# Refining a nanobody against a rhodanese-like protein

The target, a rhodanese-like domain-containing protein from a Sphingobacteriaceae bacterium: MKNRNGMLMLTVAFSLILLSNCQSQTNNKQEVEPQKNEIMKNKEIIVDVRSPEEWEFDGHADCSVNYPLDEIQDKVEDLKKYDHIVLVCRSGNRAGVAKRILEQAGLKNVENKGPWQNAVCPN

The starting binder, a nanobody (VHH): QVQLVESGGGLVQAGGSLRLSCGASGTIPDDYVRGWYRQASGKQRELVASINGDGRTIYADSVKGRFTISRDNAKNTVYLQMNSLKPEDTAVYYCKASDIKIPDGEEYWGQGTQVTVSS

Modelled complex:
Amino acid sequence: MKNRNGMLMLTVAFSLILLSNCQSQTNNKQEVEPQKNEIMKNKEIIVDVRSPEEWEFDGHADCSVNYPLDEIQDKVEDLKKYDHIVLVCRSGNRAGVAKRILEQAGLKNVENKGPWQNAVCPN
Amino acid sequence: QVQLVESGGGLVQAGGSLRLSCGASGTIPDDYVRGWYRQASGKQRELVASINGDGRTIYADSVKGRFTISRDNAKNTVYLQMNSLKPEDTAVYYCKASDIKIPDGEEYWGQGTQVTVSS
Repeated sequence: MKNRNGMLMLTVAFSLILLSNCQSQTNNKQEVEPQKNEIMKNKEIIVDVRSPEEWEFDGHADCSVNYPLDEIQDKVEDLKKYDHIVLVCRSGNRAGVAKRILEQAGLKNVENKGPWQNAVCPN
Repeated sequence: QVQLVESGGGLVQAGGSLRLSCGASGTIPDDYVRGWYRQASGKQRELVASINGDGRTIYADSVKGRFTISRDNAKNTVYLQMNSLKPEDTAVYYCKASDIKIPDGEEYWGQGTQVTVSS
């Protein structure tokens, strides 16, 4: 009964992730910044799951994107690119449903912030 | 008990035009948002065009410049003029009327009309 393989598996998994990132970072886009992974992996998206009519006609947070609840399943691959997903709607009910859908699809770090007015946009 | 009924769907060749109409069997307030959605086989339903009580419109990017939504409040009818049709416009088209100003506002849907664009 020995878990020395657990530490080895952790280092192998970490090495494989770093190698994948290094391969993708051999493109032209990294010549300036050595501190890349923490900055590039802090991507946040604010997703408003209300209807397009609510989003356009009732107003929305400027930094939000509108992925209506009925379409959210089709957006799973796009959302995998982000480290933190903030969901808003009118009251939080639709955002709660969307959170369950995204978590069942394997997404992590999905937050239900309730009403869309609770979204905080960066300056 | 309001029911929305679409008409004007059918088969059309690519590059052609169709005009969809959405009538109602009851009163829909003039300040309700009226819209057209579509659902292609195997896909989720998506917004095509919408118009509010003030006459402001929104369009999906894929239809801008080709489709025009309009409403005639005296006839309680909404129209979708579809020009320069493409095969990817093939779908069931649904009309919608909704009160978006209040929580749990009324929302009505039609039964849909098939639009098929052949190449």

The site centred on a helical stretch of the target bearing Pro52, Glu53, Glu54, Glu56 and Phe57, together with Arg90 in a loop. All three of the binder's complementarity-determining regions (CDRs) met this surface, as did part of its framework. Residues are numbered sequentially along each chain, not by an antibody scheme. Every structure and binding effect described here was computed, not measured.

Each variant was built on the best design so far, called the reference, and compared with it.

## 1. Aspartate 30 to serine, lysine 101 to valine

The binder's Asp30, in CDR1, had no lasting target contact, while Lys101, in CDR3, hydrogen-bonded through its backbone to target Arg90. With serine and valine in their places, the binder was predicted to bind about as tightly as before.

Neither new residue held a contact, which suggested that the bond from position 101 contributed little. The starting design remained the reference.

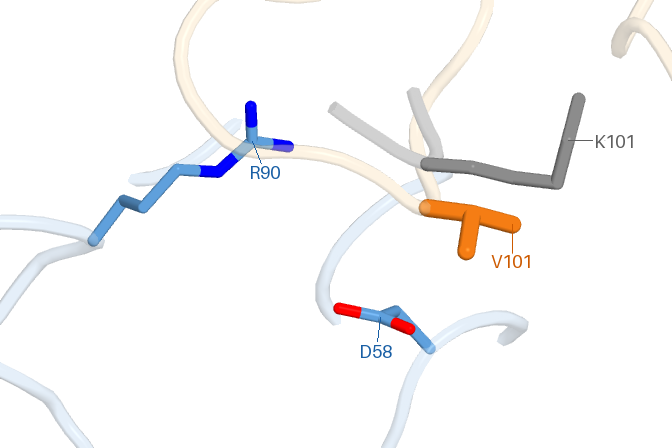
Lysine 101 to valine, with the old side chain in gray, the new one in orange, and target Asp58 and Arg90 in blue. Here and below, any dashes link polar atoms that lie close in one sampled model; the discussion ignores those that don't recur across predictions.

## 2. Isoleucine 102 to leucine, proline 103 to phenylalanine

In CDR3, Ile102 only grazed target Arg90, and Pro103 rested against it. What these mutations produced was essentially unaltered predicted binding.

Leu102 made no stable contact, Phe103 lay against target Arg90 and Ser91, and binder Lys101 gained a salt bridge to target Asp58. The added contacts brought no evident benefit, and neither mutation was kept.

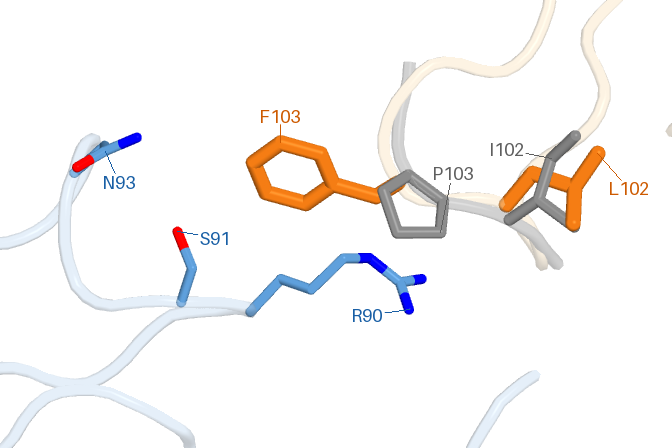
Proline 103 to phenylalanine and isoleucine 102 to leucine near target Arg90, Ser91 and Asn93, with the old binder overlaid on the new pose.

## 3. Serine 50 to threonine, isoleucine 100 to valine

Ser50, in CDR2, hydrogen-bonded to target Glu53 and touched Phe57. Ile100, in CDR3, lay across target Glu53, Glu54 and Phe57, its backbone bonded to Arg90. One would expect this variant to bind far more weakly than the reference.

It could not be placed reliably on the target and was dropped. Threonine's extra methyl group may have crowded the helix, or the shorter valine may have left a gap.

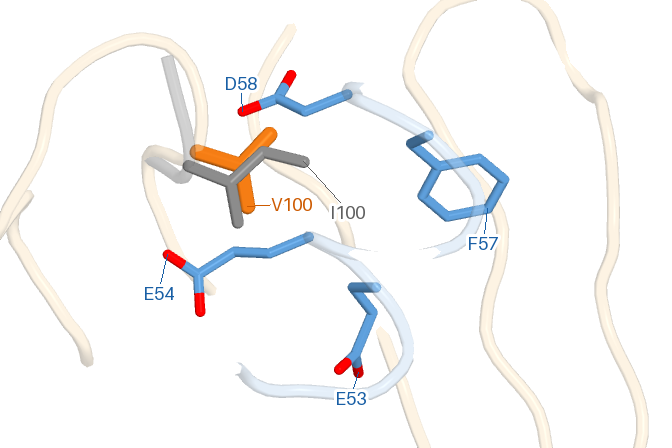
Isoleucine 100 to valine, overlaid on the reference pose beside target Glu53, Glu54, Phe57 and Asp58.

## 4. Asparagine 52 to tyrosine, proline 103 to tryptophan

The binder's Asn52, in CDR2, leaned on target Phe57, and its Pro103 on target Arg90. With both made aromatic, the binder was predicted to bind far less tightly.

No trustworthy binding arrangement emerged, and the reference stood. Since position 103 had tolerated phenylalanine, crowding by Tyr52 was plausible, although the still larger tryptophan could also have been responsible.

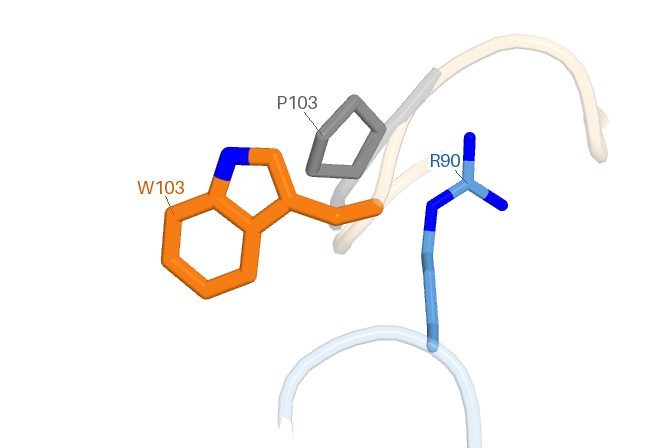
Proline 103 to tryptophan, overlaid on the reference pose beside target Arg90.

## 5. Asparagine 52 to aspartate, proline 103 to aspartate

The same binder residues, resting on target Phe57 and Arg90 respectively, were now made acidic. The result was tighter predicted binding.

Asp52 stayed against Phe57, while Asp103 kept the Arg90 contact and added a hydrogen bond to target Ser91. Binder Arg56 also gained a hydrogen bond to the Phe57 backbone. A carboxylate probably suited the positive patch around target Arg90 and Arg94, though neither mutation was tested alone. Both entered the reference.

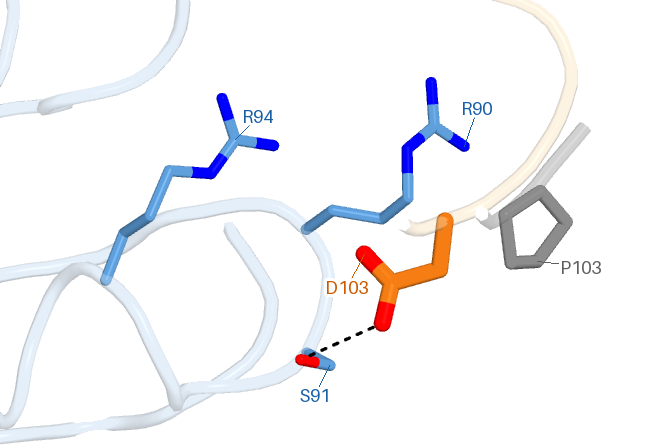
Proline 103 to aspartate, with target Arg90, Ser91 and Arg94.

## 6. Isoleucine 58 to valine, serine 98 to alanine

Ile58, in CDR2, touched target Glu53, Glu56 and Phe57, whereas Ser98, in CDR3, had no regular partner on the target. This variant was expected to bind more tightly than the reference.

Val58 retained only Glu56 and Phe57, and binder Ser50 let go of Glu53. In exchange, binder Tyr37 reached target Pro52, binder Gln44 hydrogen-bonded to target Lys75, and binder Lys96 pressed against Glu53. The smaller side chains may have let the surfaces settle together differently. Both mutations were carried forward.

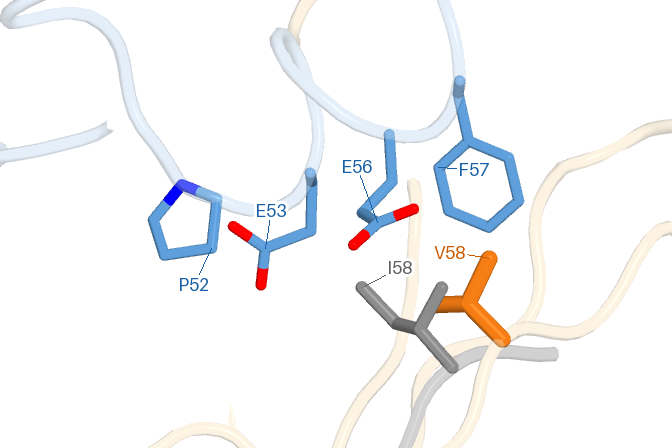
Isoleucine 58 to valine, with target Pro52, Glu53, Glu56 and Phe57.

## 7. Arginine 56 to lysine, isoleucine 100 to valine

Arg56, in CDR2, lay against target Phe57 and hydrogen-bonded to its backbone, while Ile100 spanned target Glu53, Glu54 and Phe57. With these two conservative mutations, the modelled binder bound far less tightly.

The pose shifted: Lys56 lost the hydrogen bond, Val100 no longer reached Phe57, and framework Leu47 left target Pro52. Even chemically similar residues apparently loosened the hold on Phe57. The variant was discarded.

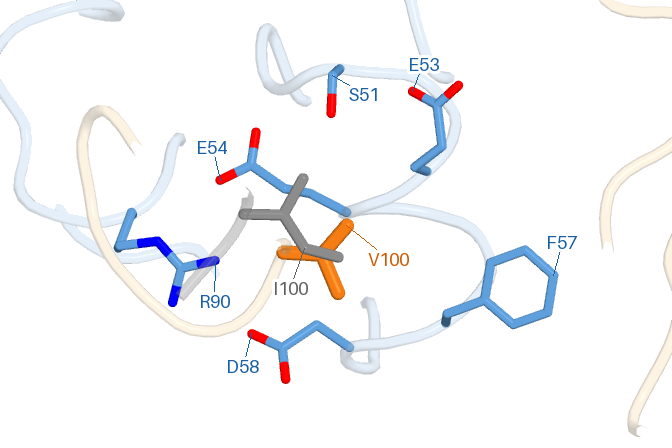
Isoleucine 100 to valine, with target Glu53, Glu54, Phe57 and Arg90.

## 8. Lysine 96 to asparagine, isoleucine 102 to glutamate

In CDR3, Lys96 formed a salt bridge with target Glu53, and Ile102 brushed target Arg90. What this pair of mutations produced was weaker computed binding.

The binder took a different pose, with Asn96 hydrogen-bonded to target Asn93 and Glu102 lacking a lasting partner. Removing the positive charge that paired with Glu53 was a likely cause. The reference was unchanged.

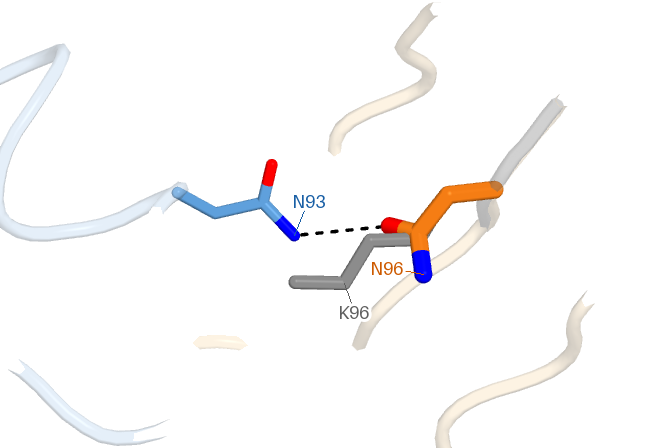
Lysine 96 to asparagine near target Asn93, with the old binder overlaid on the new pose.

## 9. Aspartate 52 to glycine, arginine 56 to tyrosine

Both CDR2 residues touched target Phe57, and Arg56 also bonded to its backbone. One would expect much weaker binding from this variant than from the reference.

Its position on the target was too uncertain to read contacts from. Glycine removes a side chain and adds flexibility, while tyrosine lacks arginine's charged tip, so either could have disturbed the fit around Phe57. Neither was retained.

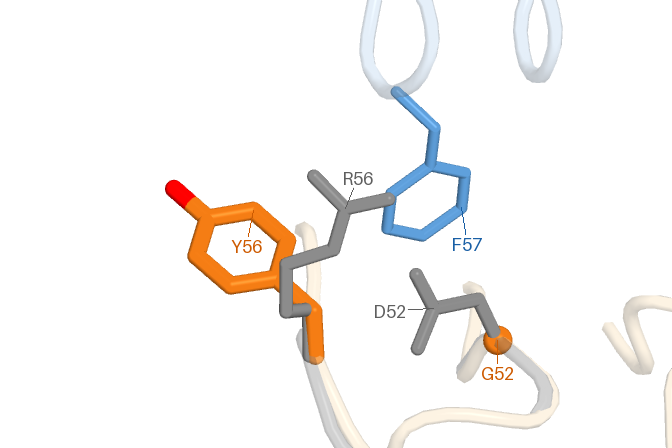
Arginine 56 to tyrosine and aspartate 52 to glycine, overlaid on the reference pose beside target Phe57.

## 10. Valine 58 to isoleucine, aspartate 103 to proline

These mutations restored two starting residues. Binder Val58 touched target Glu56 and Phe57, and Asp103 by now formed salt bridges with target Arg90 and Arg94 besides its Ser91 bond. With both reversions, the binder was predicted to bind less tightly, so the reference stood.

Pro103 merely rested on Arg90. Ile58 covered more of the helix and binder Ser50 regained Glu53, but the contacts gained in variant 6 disappeared. Lost charge pairing, altered seating or both could explain the decline.

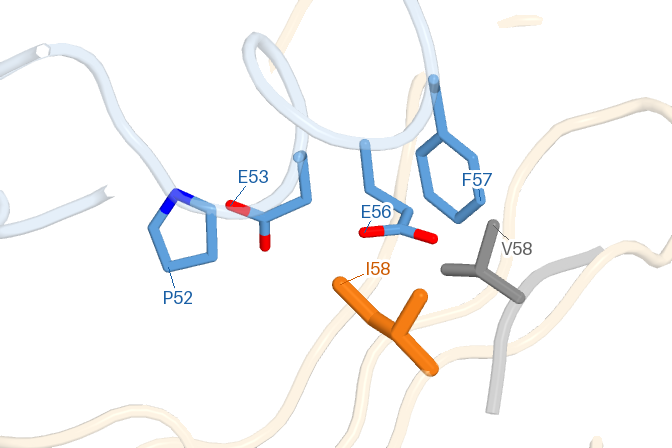
Valine 58 to isoleucine, with target Pro52, Glu53, Glu56 and Phe57.

## 11. Isoleucine 100 to leucine, aspartate 103 to asparagine

Binder Ile100 reached along the target helix to Phe57, and Asp103 engaged target Arg90, Ser91 and Arg94. Exchanging them for residues of similar size produced far weaker predicted binding.

Leu100 missed Phe57. Asn103 hydrogen-bonded to Arg90 but lacked the salt bridges and the Ser91 bond, and a new backbone bond from binder Ile102 to Arg90 did not compensate. Branching and charge may both have mattered. The variant was set aside.

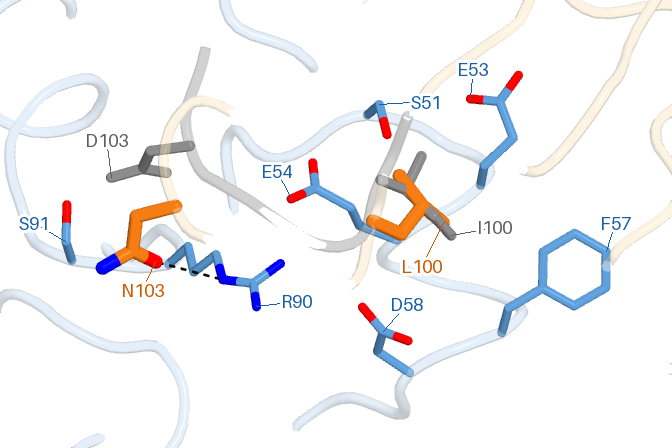
Isoleucine 100 to leucine and aspartate 103 to asparagine, with target Glu53, Glu54, Phe57, Arg90 and Ser91.

## 12. Isoleucine 100 to threonine, isoleucine 102 to tyrosine

Of these CDR3 isoleucines, Ile100 covered target Glu53, Glu54 and Phe57, while Ile102 skimmed Arg90. Compared with the reference, the variant was expected to bind far more weakly.

Thr100 lost Glu53 and Phe57, Tyr102 made only glancing contacts, and binder Asp103 lost its salt bridge to Arg90. The small, polar threonine probably could not replace isoleucine's hydrophobic surface, though tyrosine may have contributed. Both mutations were dropped.

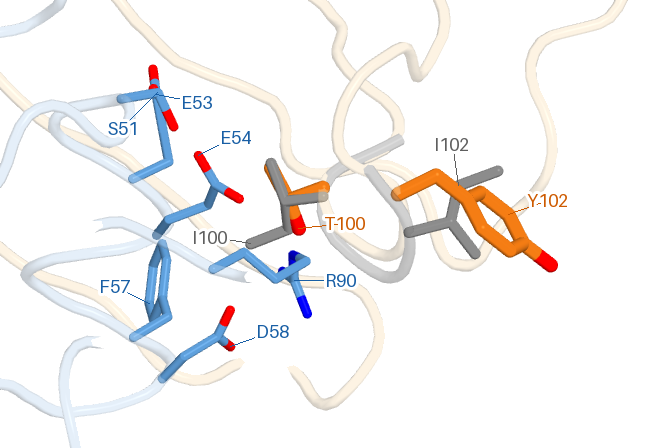
Isoleucine 100 to threonine and isoleucine 102 to tyrosine, with target Glu53, Glu54, Phe57 and Arg90.

## 13. Aspartate 52 to asparagine, aspartate 54 to glutamate

In the binder's CDR2, Asp52 sat against target Phe57, and Asp54 had no persistent target contact. With these mutations, the binder was predicted to bind more tightly, and it became the reference.

Asn52 still touched Phe57, and the binder's new Glu54 found no partner, so the contacts did not explain the gain. The result did hint that variant 5 had owed more to Asp103 than to Asp52.

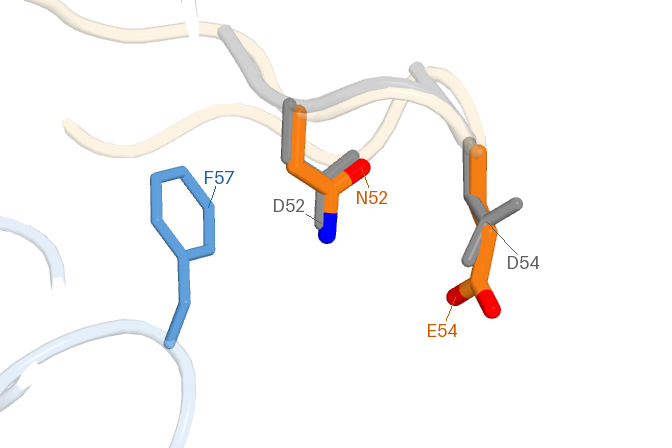
Aspartate 52 to asparagine and aspartate 54 to glutamate, with target Phe57.

## 14. Isoleucine 100 to leucine, aspartate 103 to leucine

Binder Ile100 still lay on the target helix, while Asp103 touched target Arg90, bonded to Ser91 and paired with Arg94. What the two leucines produced was much weaker computed binding.

No dependable pose was found, and the variant was rejected. Leu100 had missed Phe57 in variant 11, and a leucine side chain at 103 could offer neither charge nor hydrogen bonds, so both plausibly contributed.

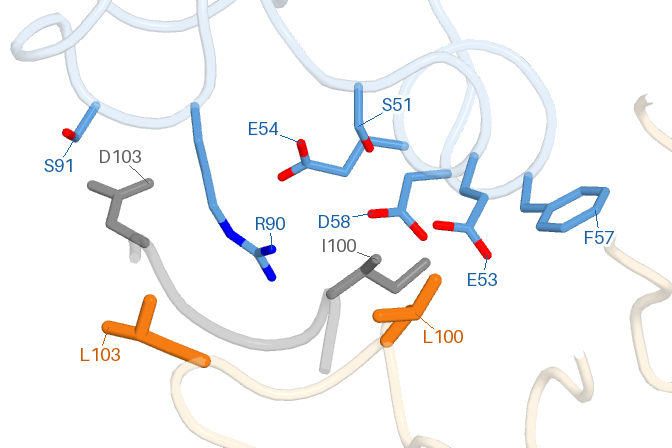
Isoleucine 100 to leucine and aspartate 103 to leucine, with target Glu53, Glu54, Phe57, Arg90 and Ser91.

## 15. Isoleucine 51 to proline, arginine 56 to leucine

In CDR2, Ile51 made only faint contact with target Phe57, whereas Arg56 lay against it and bonded to its backbone. One would expect this variant to bind far more weakly than the reference.

Its placement was unresolved, and it was not kept. Proline may have distorted the backbone leading into the loop, and leucine's side chain could not supply arginine's hydrogen bond.

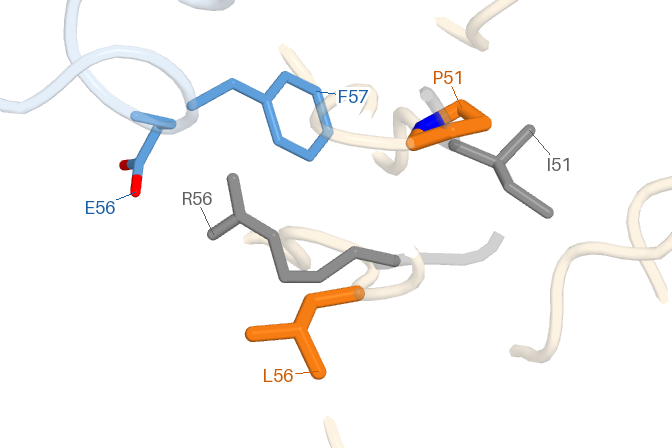
Arginine 56 to leucine and isoleucine 51 to proline, overlaid on the reference pose beside target Glu56 and Phe57.

## The resulting design

The best design was variant 13: QVQLVESGGGLVQAGGSLRLSCGASGTIPDDYVRGWYRQASGKQRELVASINGEGRTVYADSVKGRFTISRDNAKNTVYLQMNSLKPEDTAVYYCKAADIKIDDGEEYWGQGTQVTVSS

Relative to the start, it carried aspartate 54 to glutamate, isoleucine 58 to valine, serine 98 to alanine and proline 103 to aspartate. It was predicted to bind far more tightly than the starting nanobody, with moderate confidence in the modelled interface.

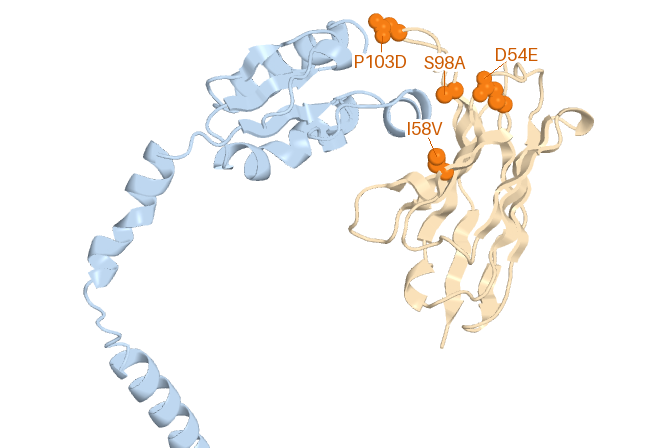
The final complex, with the target in pale blue, the binder in pale orange, and side chains that differ from the start as orange spheres.

## What this target wants from a binder

The predictions favored a close fit around target Phe57, supplied by binder Val33, Ser50, Asn52, Arg56, Val58 and Ile100. They supported isoleucine at 100, arginine at 56, a compact polar residue at 52 and, alongside Ala98, the smaller valine at 58. Every variant that replaced Ile100 or Arg56 had far weaker predicted binding, although each also carried a second mutation.

Around that core, they favored complementary polar groups: binder Lys96 and Tyr37 for target Glu53, framework Gln44 for target Asp74 and Lys75, and an aspartate at binder position 103 for target Arg90, Ser91 and Arg94. Binder positions 30, 101 and 102 appeared less demanding.

The predictions argued against reshaping Ile100, replacing Arg56, removing the charge at 96 or 103, and combinations that brought glycine, proline or bulky aromatic residues into CDR2.